Design review of an antibody Fv against a DUF7210 domain-containing protein

Target sequence: MKLKAIKPIYIGGDVVVEGREFETNEQHGRELERKGYAVEVEIMDAAEPAEPAEPVEAVNSDKGKKGKK

Starting Fv: VH: EVQLVESGGGLVQPGGSLRLSCAASEFTISDSDMSWVRQAPGKGLEWVSVIFKSGIIFYADSVKGRFTISRDNSKNTLYLQMNSLRAEDTGVYYCARMYFGRIDYWGQGTLVTVSS VL: DIQMTQSPSSLSASVGDRVTITCQASQDVLNGLNWYQQKPGKAPKLLIFDISKLYTGVPSRFSASGSGTDFTFTISSLQPEDIATYYCHQMFDIKFTFGQGTRLEIK

Co-folded model of the target and the binder:
């Protein structure tokens, strides 16, 4: 389960500040959401949503070729 | 061996200021995450502040806005500037080195007494 | 903030007894749970980290276990030099909260 911290936390000897992403198990992640430490991140291709342009050549996107209209 | 030596404690009136120092030896302070932890007389341990090696800093709510953690890498020294001191800030202040999610070394502490 | 609740607050036991101290976190702390010993007039020292791992040089009579929110610290055969206050400490939430301490005495 991938989450984004909304409060600073210390995991594995590293600080995770507000807005940074991290992974944990499903049960722990749901508890973190309920307690207000994190929110679930929708898992998508790391490429940001395109601004108005279509994907450039060699973009690593599974949907890019089909959607080139 | 790793040593942490605190100094700068003493008696101060409410509203006063003190600066605590923690001289580190046998390791480079900028390569470690460092904390201050305090203990009121006859009471338990209370975390006060952390400075991570990256420079990220956090404070306990009870001291935020009044205390400032810093370090001087050329002197291998950690500091805690304490302003607007209150009676409840009285206690022994420990310098602590953090390593992968634990405190592996503590100083012997310096006593701060805030009293009229 | 994560609250750390130790039980009991104080304990009196005889040399050779098995001693158990519990610590409960208000939220799962992953592996970020440590145990410290503080003898009177001294700085704390690390005994156990990552829930159950003994720090270097710590006698094997000390052990700990647990997961999630419930943790247990044990001295298998109490020795006179074990007189101290014991603290659990979470280092998951950035406000690294200690339990209130358990004072252990020999009767």
């Amino acid at each position: 389960m991938k989450l984004k911290a909304i409060k600073p936390i210390y995991i594995g000897g590293d600080v995770v500040v507000e807005g940074r992403e991290f992974e944990t198990n499903e049960q722990h992640g749901r508890e973190l959401e309920r307690k207000g430490y994190a929110v679930e991140v929708e898992i998508m291709d790391a490429a940001e949503p395109a601004e108005p342009a279509e994907p450039v050549e060699a973009v690593n996107s599974d949907k890019g070729k089909k959607g080139k209209k | 061996e790793v040593q942490l030596v605190e100094s700068g404690g003493g008696l101060v009136q409410p509203g006063g200021s003190l600066r605590l120092s923690c001289a580190a030896s046998e390791f480079t302070i900028s390569d470690s995450d460092m904390s201050w932890v305090r203990q009121a007389p006859g009471k338990g341990l209370e975390w006060v502040s952390v400075i991570f090696k990256s420079g990220i800093i956090f404070y306990a709510d009870s001291v935020k806005g009044r205390f400032t953690i810093s370090r001087d890498n050329s002197k291998n020294t950690l500091y805690l500037q304490m302003n607007s001191l209150r009676a409840e800030d009285t206690g022994v202040y420990y310098c602590a080195r953090m390593y992968f999610g634990r405190i592996d070394y503590w100083g012997q502490g310096t006593l701060v007494t805030v009293s009229s | 903030d994560i609250q750390m609740t130790q039980s009991p607050s104080s304990l009196s036991a005889s040399v050779g007894d098995r001693v158990t101290i519990t610590c409960q976190a208000s939220q799962d702390v992953l592996n970020g749970l440590n145990w410290y010993q503080q003898k009177p007039g001294k700085a704390p020292k690390l005994l156990i980290f990552d829930i159950s791992k003994l720090y270097t040089g710590v006698p094997s009579r000390f052990s700990a276990s647990g997961s999630g929110t419930d943790f247990t610290f044990t001295i298998s055969s109490l020795q006179p030099e074990d007189i101290a206050t014991y603290y659990c400490h979470q280092m998951f939430d950035i406000k690294f909260t200690f339990g209130q301490g358990t004072r252990l005495e020999i009767k």

The site comprised a strand and its flanking loops, from Lys7 to Val17, and a helix face bearing His28, Glu31, Leu32 and Lys35, followed by Tyr37. Both antibody chains initially surrounded Tyr10, while the light chain also reached the helix. Binder residues carry H: (heavy) or L: (light), numbered sequentially along each chain; unprefixed residues are the target's. All structures and outcomes here are model predictions, unverified by experiment. Each step was compared with the parent sequence, the best design up to that point.

The first step was L:p.Phe92Leu in CDR-L3, where the ring lay against Ile9, Ile11, His28 and Leu32 and the backbone hydrogen-bonded to Tyr10. The substitution made for a better predicted binder and was kept. Leucine retained the backbone bond and touched Ile9 and Tyr37. L:Asp28 gained Lys35 and a backbone hydrogen bond with Tyr37, while L:Asp93 lost its bond to Tyr37. A smaller hydrophobe may have let the light-chain loops settle more comfortably.

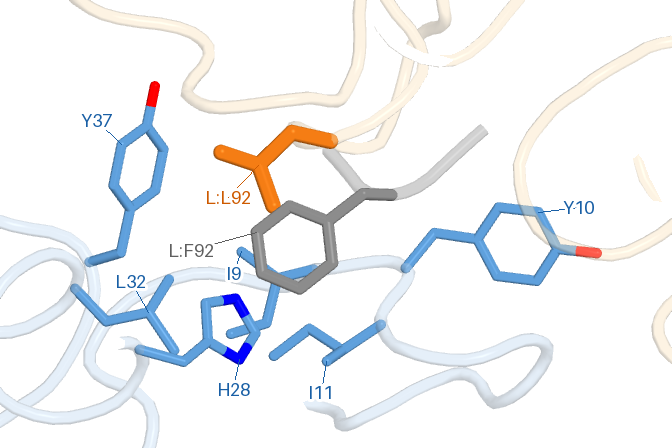
L:p.Phe92Leu near Ile9, Tyr10 and Tyr37, with the old side chain gray, the new one orange and target residues blue. These views use one predicted model apiece and draw its polar contacts as dashes; the description keeps to bonds found in a majority of the models.

H:p.Ile56Trp replaced a CDR-H2 residue resting on Val15 and Val17. The computed verdict was probable impairment. The model could not place the variant reliably, perhaps because an indole was too bulky for this valine patch.

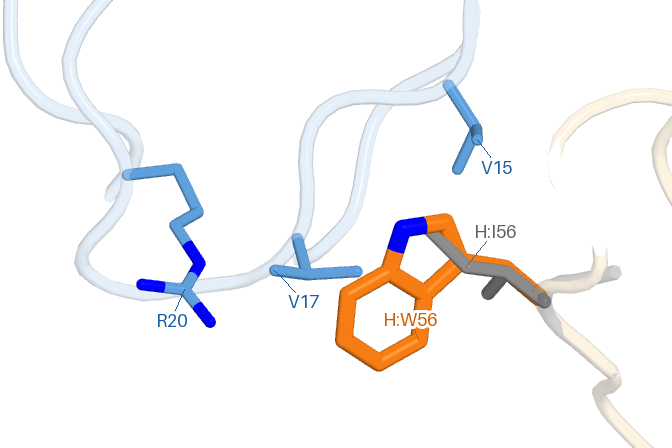
H:p.Ile56Trp overlaid on the parent pose, with Val15, Val17 and Arg20.

L:p.Asp93Met changed a residue that now only grazed Lys7, Pro8 and Tyr37. With it, engagement was expected to be enhanced, and it joined the parent sequence. Methionine lay against Lys7 and Tyr37, although L:Leu92 lost Ile9. Its flexible, nonpolar chain probably suited the lysine's hydrocarbon stem and the tyrosine ring.

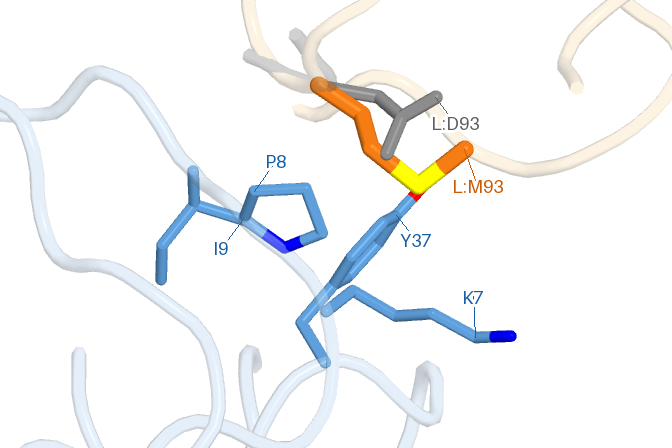
L:p.Asp93Met with Lys7, Pro8 and Tyr37.

The next step paired L:p.Ile94Pro with L:p.Phe96Asn. The isoleucine touched Pro8 and Ile9 and shared a backbone hydrogen bond with Pro8; the phenylalanine leaned on Tyr10. Relative to the parent sequence, this was a much poorer predicted binder. Proline, which has no amide hydrogen, reached Val15 but lost the backbone bond. Asparagine made no lasting contact, and H:Asp33 and H:Met98 stopped packing against Tyr10. Either substitution could have been responsible.

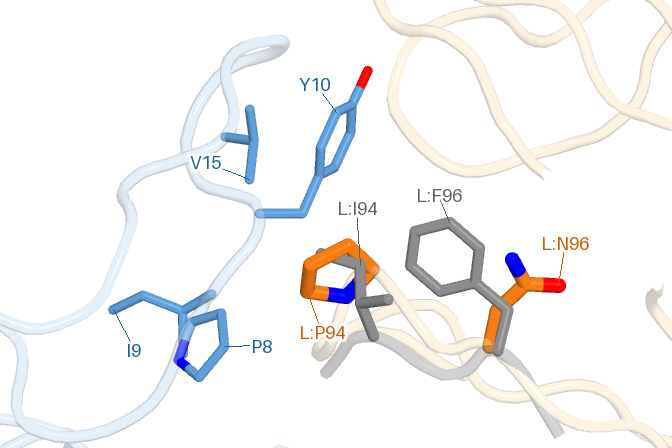
L:p.Ile94Pro and L:p.Phe96Asn with Pro8, Ile9 and Tyr10, the old binder overlaid on the new pose.

L:p.Leu92Glu put an acid where leucine touched Tyr37 and paired its backbone with Tyr10. Following this change, modelled binding was severely impaired. No dependable pose emerged; burying a carboxylate in these nonpolar surroundings was probably costly.

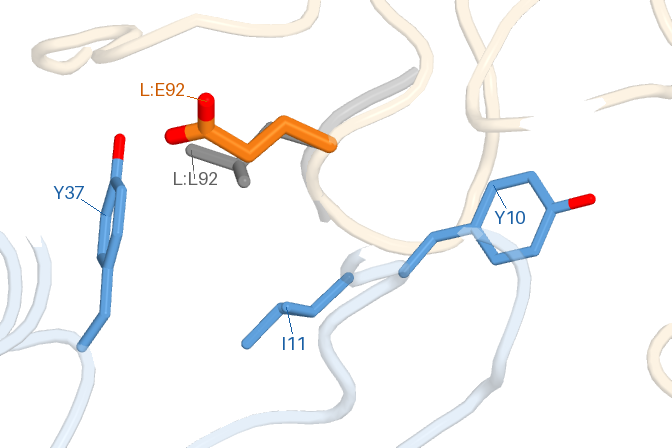
L:p.Leu92Glu with Tyr10, Ile11 and Tyr37.

H:p.Ser32Tyr, at a CDR-H1 position without steady contact, came with L:p.Met93Asp, which removed the methionine from Lys7 and Tyr37. The variant was predicted to be far less able to bind. The pose shifted, the tyrosine found no stable partner, and aspartate formed a salt bridge with Lys7. Consistent with the earlier gain from methionine, charge pairing seemed a poor replacement for packing, though the tyrosine may have contributed.

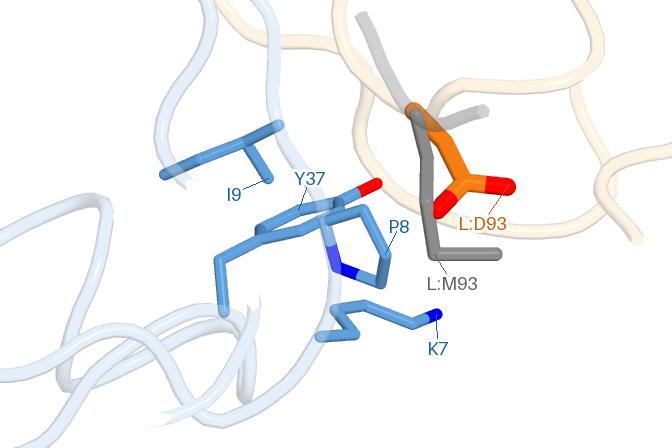
L:p.Met93Asp with Lys7, Pro8 and Tyr37.

H:p.Asp33Leu altered a CDR-H1 residue that both touched and hydrogen-bonded to Tyr10. It made for a much worse binder in the model, which found no convincing placement. Leucine is similar in size but cannot accept a hydrogen bond, suggesting that the polar link mattered.

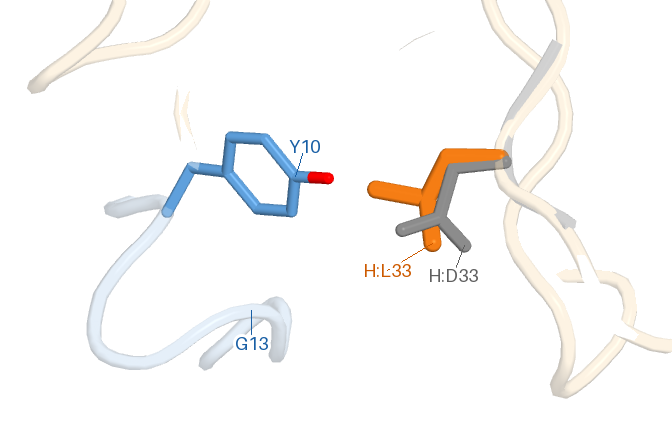
H:p.Asp33Leu overlaid on the parent pose, with Tyr10 and Gly13.

H:p.Phe52Leu exchanged the CDR-H2 ring that spanned Tyr10 and Val15. The prediction was a large impairment, with the binding geometry left uncertain. Leucine probably lacked the flat surface needed to cover both residues.

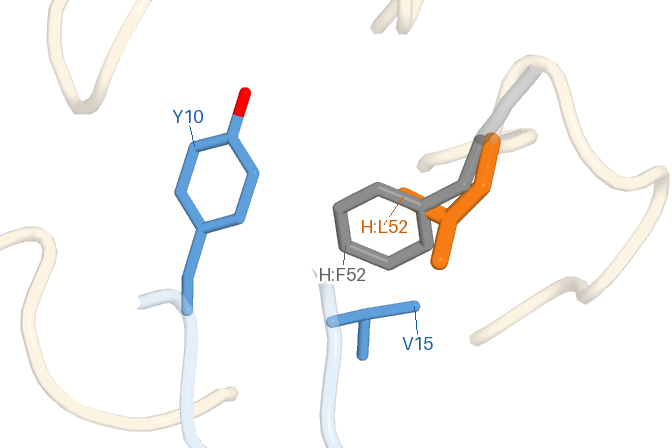
H:p.Phe52Leu overlaid on the parent pose, with Tyr10 and Val15.

L:p.Asp28Glu lengthened the CDR-L1 acid that formed a salt bridge with Lys35 and a backbone hydrogen bond with Tyr37. Engagement was expected to be greatly impaired. Yet glutamate kept both interactions, and only the contact between L:Ile94 and Ile9 disappeared. The contacts did not explain so large a drop.

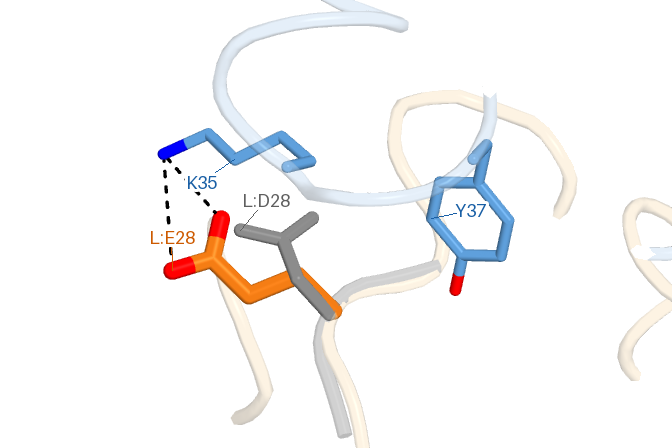
L:p.Asp28Glu with Lys35 and Tyr37, the old binder overlaid on the new pose.

H:p.Asp33Glu was combined with H:p.Tyr99Glu, changing the hydrogen-bond partner of Tyr10 and a CDR-H3 residue that merely brushed it. The pair gave a far poorer predicted binder than the parent sequence, without a trustworthy pose. The longer acid may have overshot Tyr10, or the added charge may have been unwelcome; the effects could not be separated.

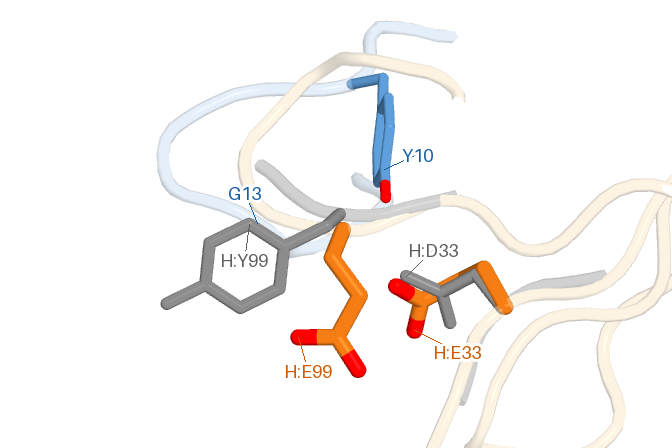
H:p.Asp33Glu and H:p.Tyr99Glu overlaid on the parent pose, with Tyr10 and Gly13.

L:p.Met93Trp placed an indole where methionine met Lys7 and Tyr37. Computed binding fell sharply, and the model settled on no clear arrangement. A broad, rigid ring probably could not fit where a slender chain had.

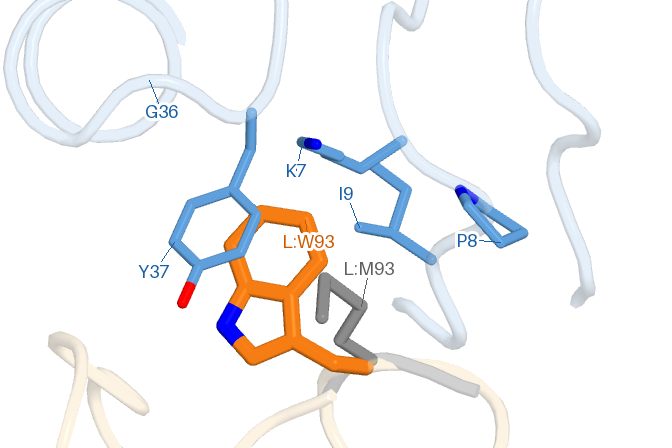
L:p.Met93Trp overlaid on the parent pose, with Lys7, Gly36 and Tyr37.

L:p.Leu92Val shortened the residue that touched Tyr37 and bonded through its backbone to Tyr10. The variant was thought to be less able to bind. Valine preserved both interactions and L:Gln27 gained a hydrogen bond to Lys7, but L:Leu30 lost Leu32 and L:Ile94 lost Ile9. Leucine's size, between valine and phenylalanine, apparently seated the loops best.

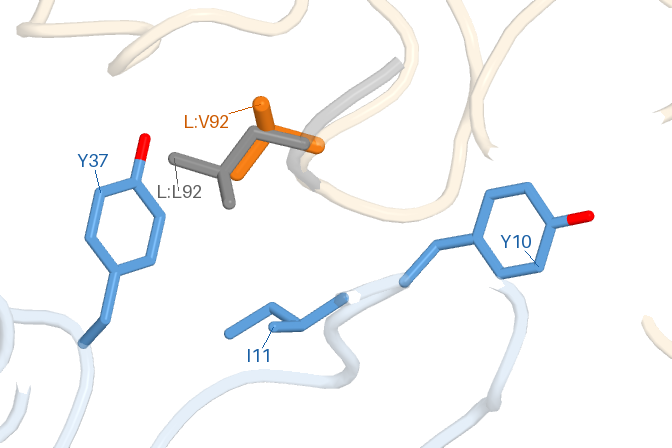
L:p.Leu92Val with Tyr10, Ile11 and Tyr37.

H:p.Phe52Tyr added a hydroxyl to the ring lying against Tyr10 and Val15. This made for a far worse predicted binder that could not be docked with confidence. Together with the leucine result, it suggested a snug space suited to an unadorned, nonpolar ring.

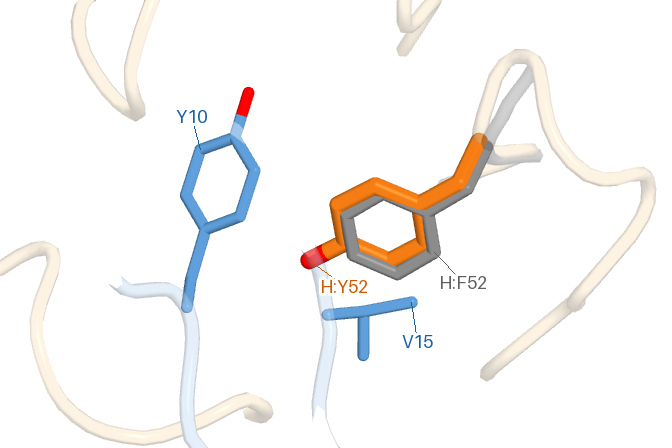
H:p.Phe52Tyr overlaid on the parent pose, with Tyr10 and Val15.

L:p.Phe96Tyr made the same addition to the CDR-L3 ring contacting Tyr10. The model indicated a major impairment and offered no reliable pose. The hydroxyl may have crowded the space around Tyr10.

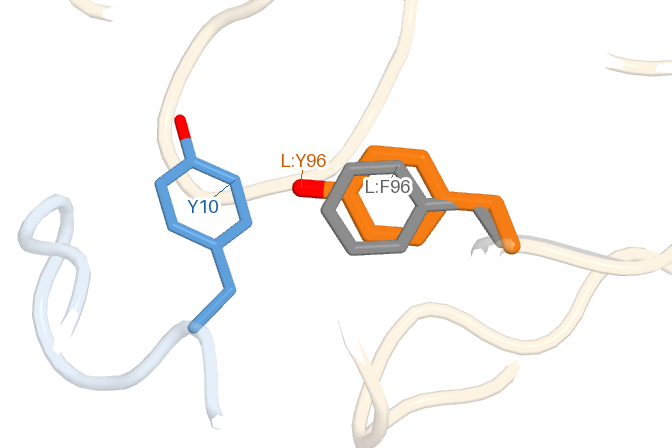
L:p.Phe96Tyr overlaid on the parent pose, with Tyr10.

H:p.Ser54Asn, at a CDR-H2 residue skimming Val15, accompanied L:p.Leu30Phe, at a CDR-L1 residue touching Leu32 and Lys35. Engagement was predicted to be enhanced, and both were carried forward. Asparagine remained marginal, while phenylalanine spread across His28, Glu31, Leu32, Lys35 and Tyr37. Broader coverage of the helix was a plausible cause, although neither substitution was tested alone.

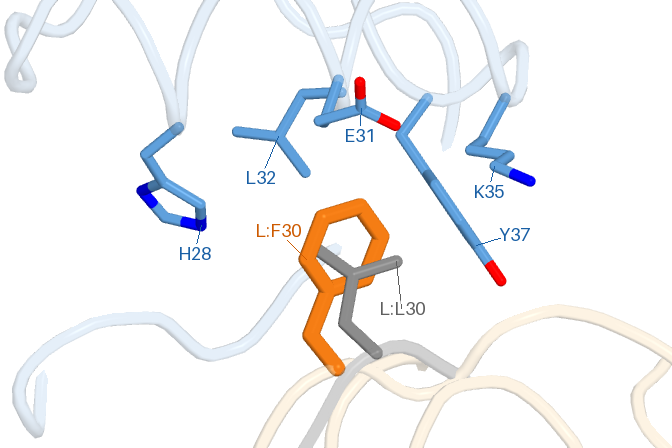
L:p.Leu30Phe with His28, Glu31, Leu32, Lys35 and Tyr37.

L:p.Phe96Tyr was tried again on the new parent sequence, where phenylalanine still met Tyr10. It gave a poorer predicted binder. Tyrosine scarcely reached Tyr10, H:Asp33 lost its hydrogen bond there, and H:Lys53 lost its bond to the Gly13 backbone. New contacts with Val15 evidently did not compensate for an apparently disturbed Tyr10 pocket.

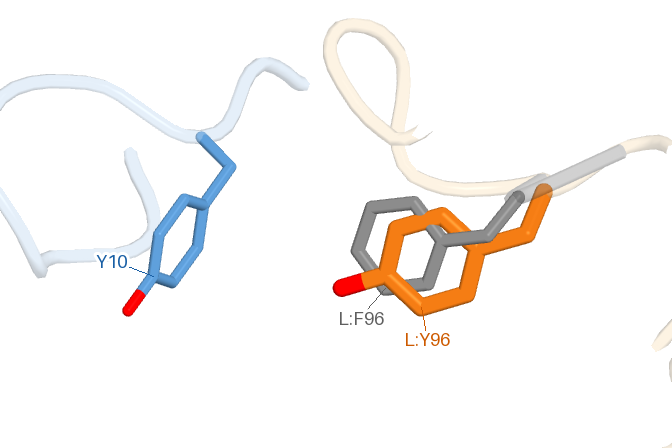
L:p.Phe96Tyr with Tyr10.

L:p.Met93Ser trimmed the side chain resting on Lys7 and Tyr37. Following this, modelled binding was heavily impaired. The pose moved, serine hydrogen-bonded to the Pro8 backbone, and L:Gln27 bonded to Lys7. These polar links seemingly could not replace methionine's nonpolar reach.

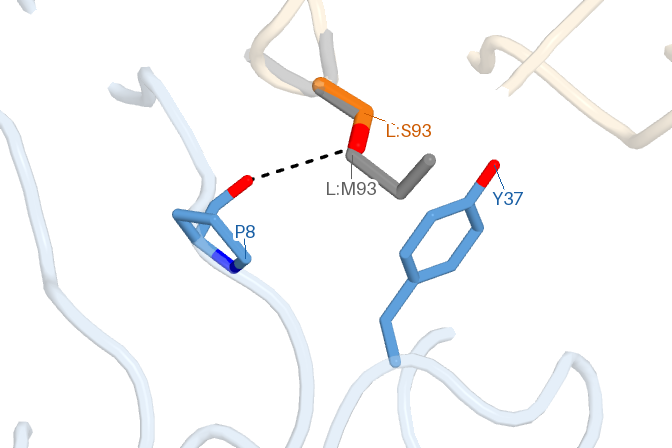
L:p.Met93Ser with Pro8 and Tyr37, the old binder overlaid on the new pose.

L:p.Met93His offered a small ring to the same Lys7 and Tyr37 surface. The variant was expected to be less able to bind. Histidine kept both contacts and added Pro8, while L:Gln27 again bonded to Lys7. The contacts alone did not account for the decline, though histidine's polarity and rigidity may have.

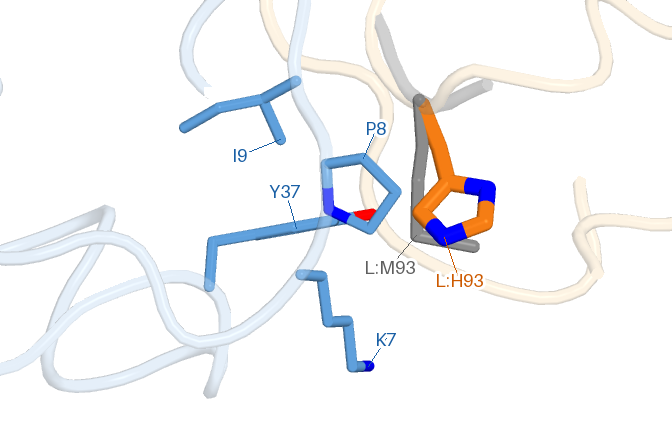
L:p.Met93His with Lys7, Pro8 and Tyr37.

The best design carried L:p.Phe92Leu, L:p.Asp93Met, L:p.Leu30Phe and H:p.Ser54Asn. It was predicted to bind far better than the starting Fv, with moderate confidence in the interface.

Final Fv: VH: EVQLVESGGGLVQPGGSLRLSCAASEFTISDSDMSWVRQAPGKGLEWVSVIFKNGIIFYADSVKGRFTISRDNSKNTLYLQMNSLRAEDTGVYYCARMYFGRIDYWGQGTLVTVSS VL: DIQMTQSPSSLSASVGDRVTITCQASQDVFNGLNWYQQKPGKAPKLLIFDISKLYTGVPSRFSASGSGTDFTFTISSLQPEDIATYYCHQMLMIKFTFGQGTRLEIK

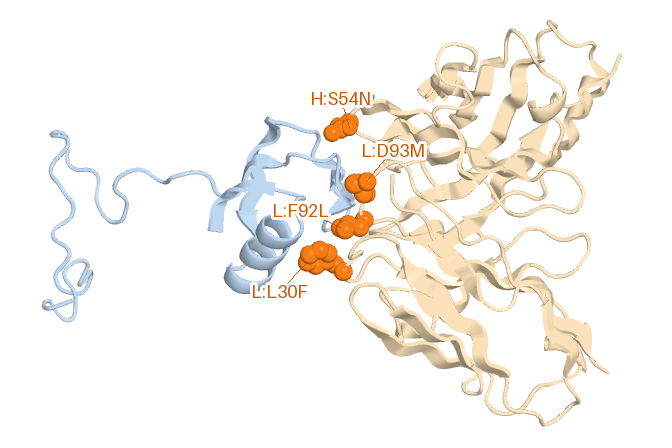
The final complex, with the target pale blue, the binder pale orange and side chains differing from the start as orange spheres.

Overall, the predictions favored a close-fitting pocket around Tyr10, with a short hydrogen-bonding acid at H:33 and plain phenyl rings at H:52 and L:96, alongside H:Met98 and L:Met91. Backbone hydrogen bonds from L:Leu92 to Tyr10 and L:Ile94 to Pro8 secured the strand's edge. The preferred side chains were a medium hydrophobe, leucine, at L:92, flexible methionine against Lys7 and Tyr37 at L:93, isoleucine over the valines at H:56, and aspartate facing Lys35 at L:28. An aromatic ring at L:30 probably helped by covering the helix.

The predictions disfavored hydroxyls on the rings flanking Tyr10, tryptophan at H:56 or L:93, charge at L:92, a longer acid at L:28, and trading the nonpolar packing at L:93 for polar contacts.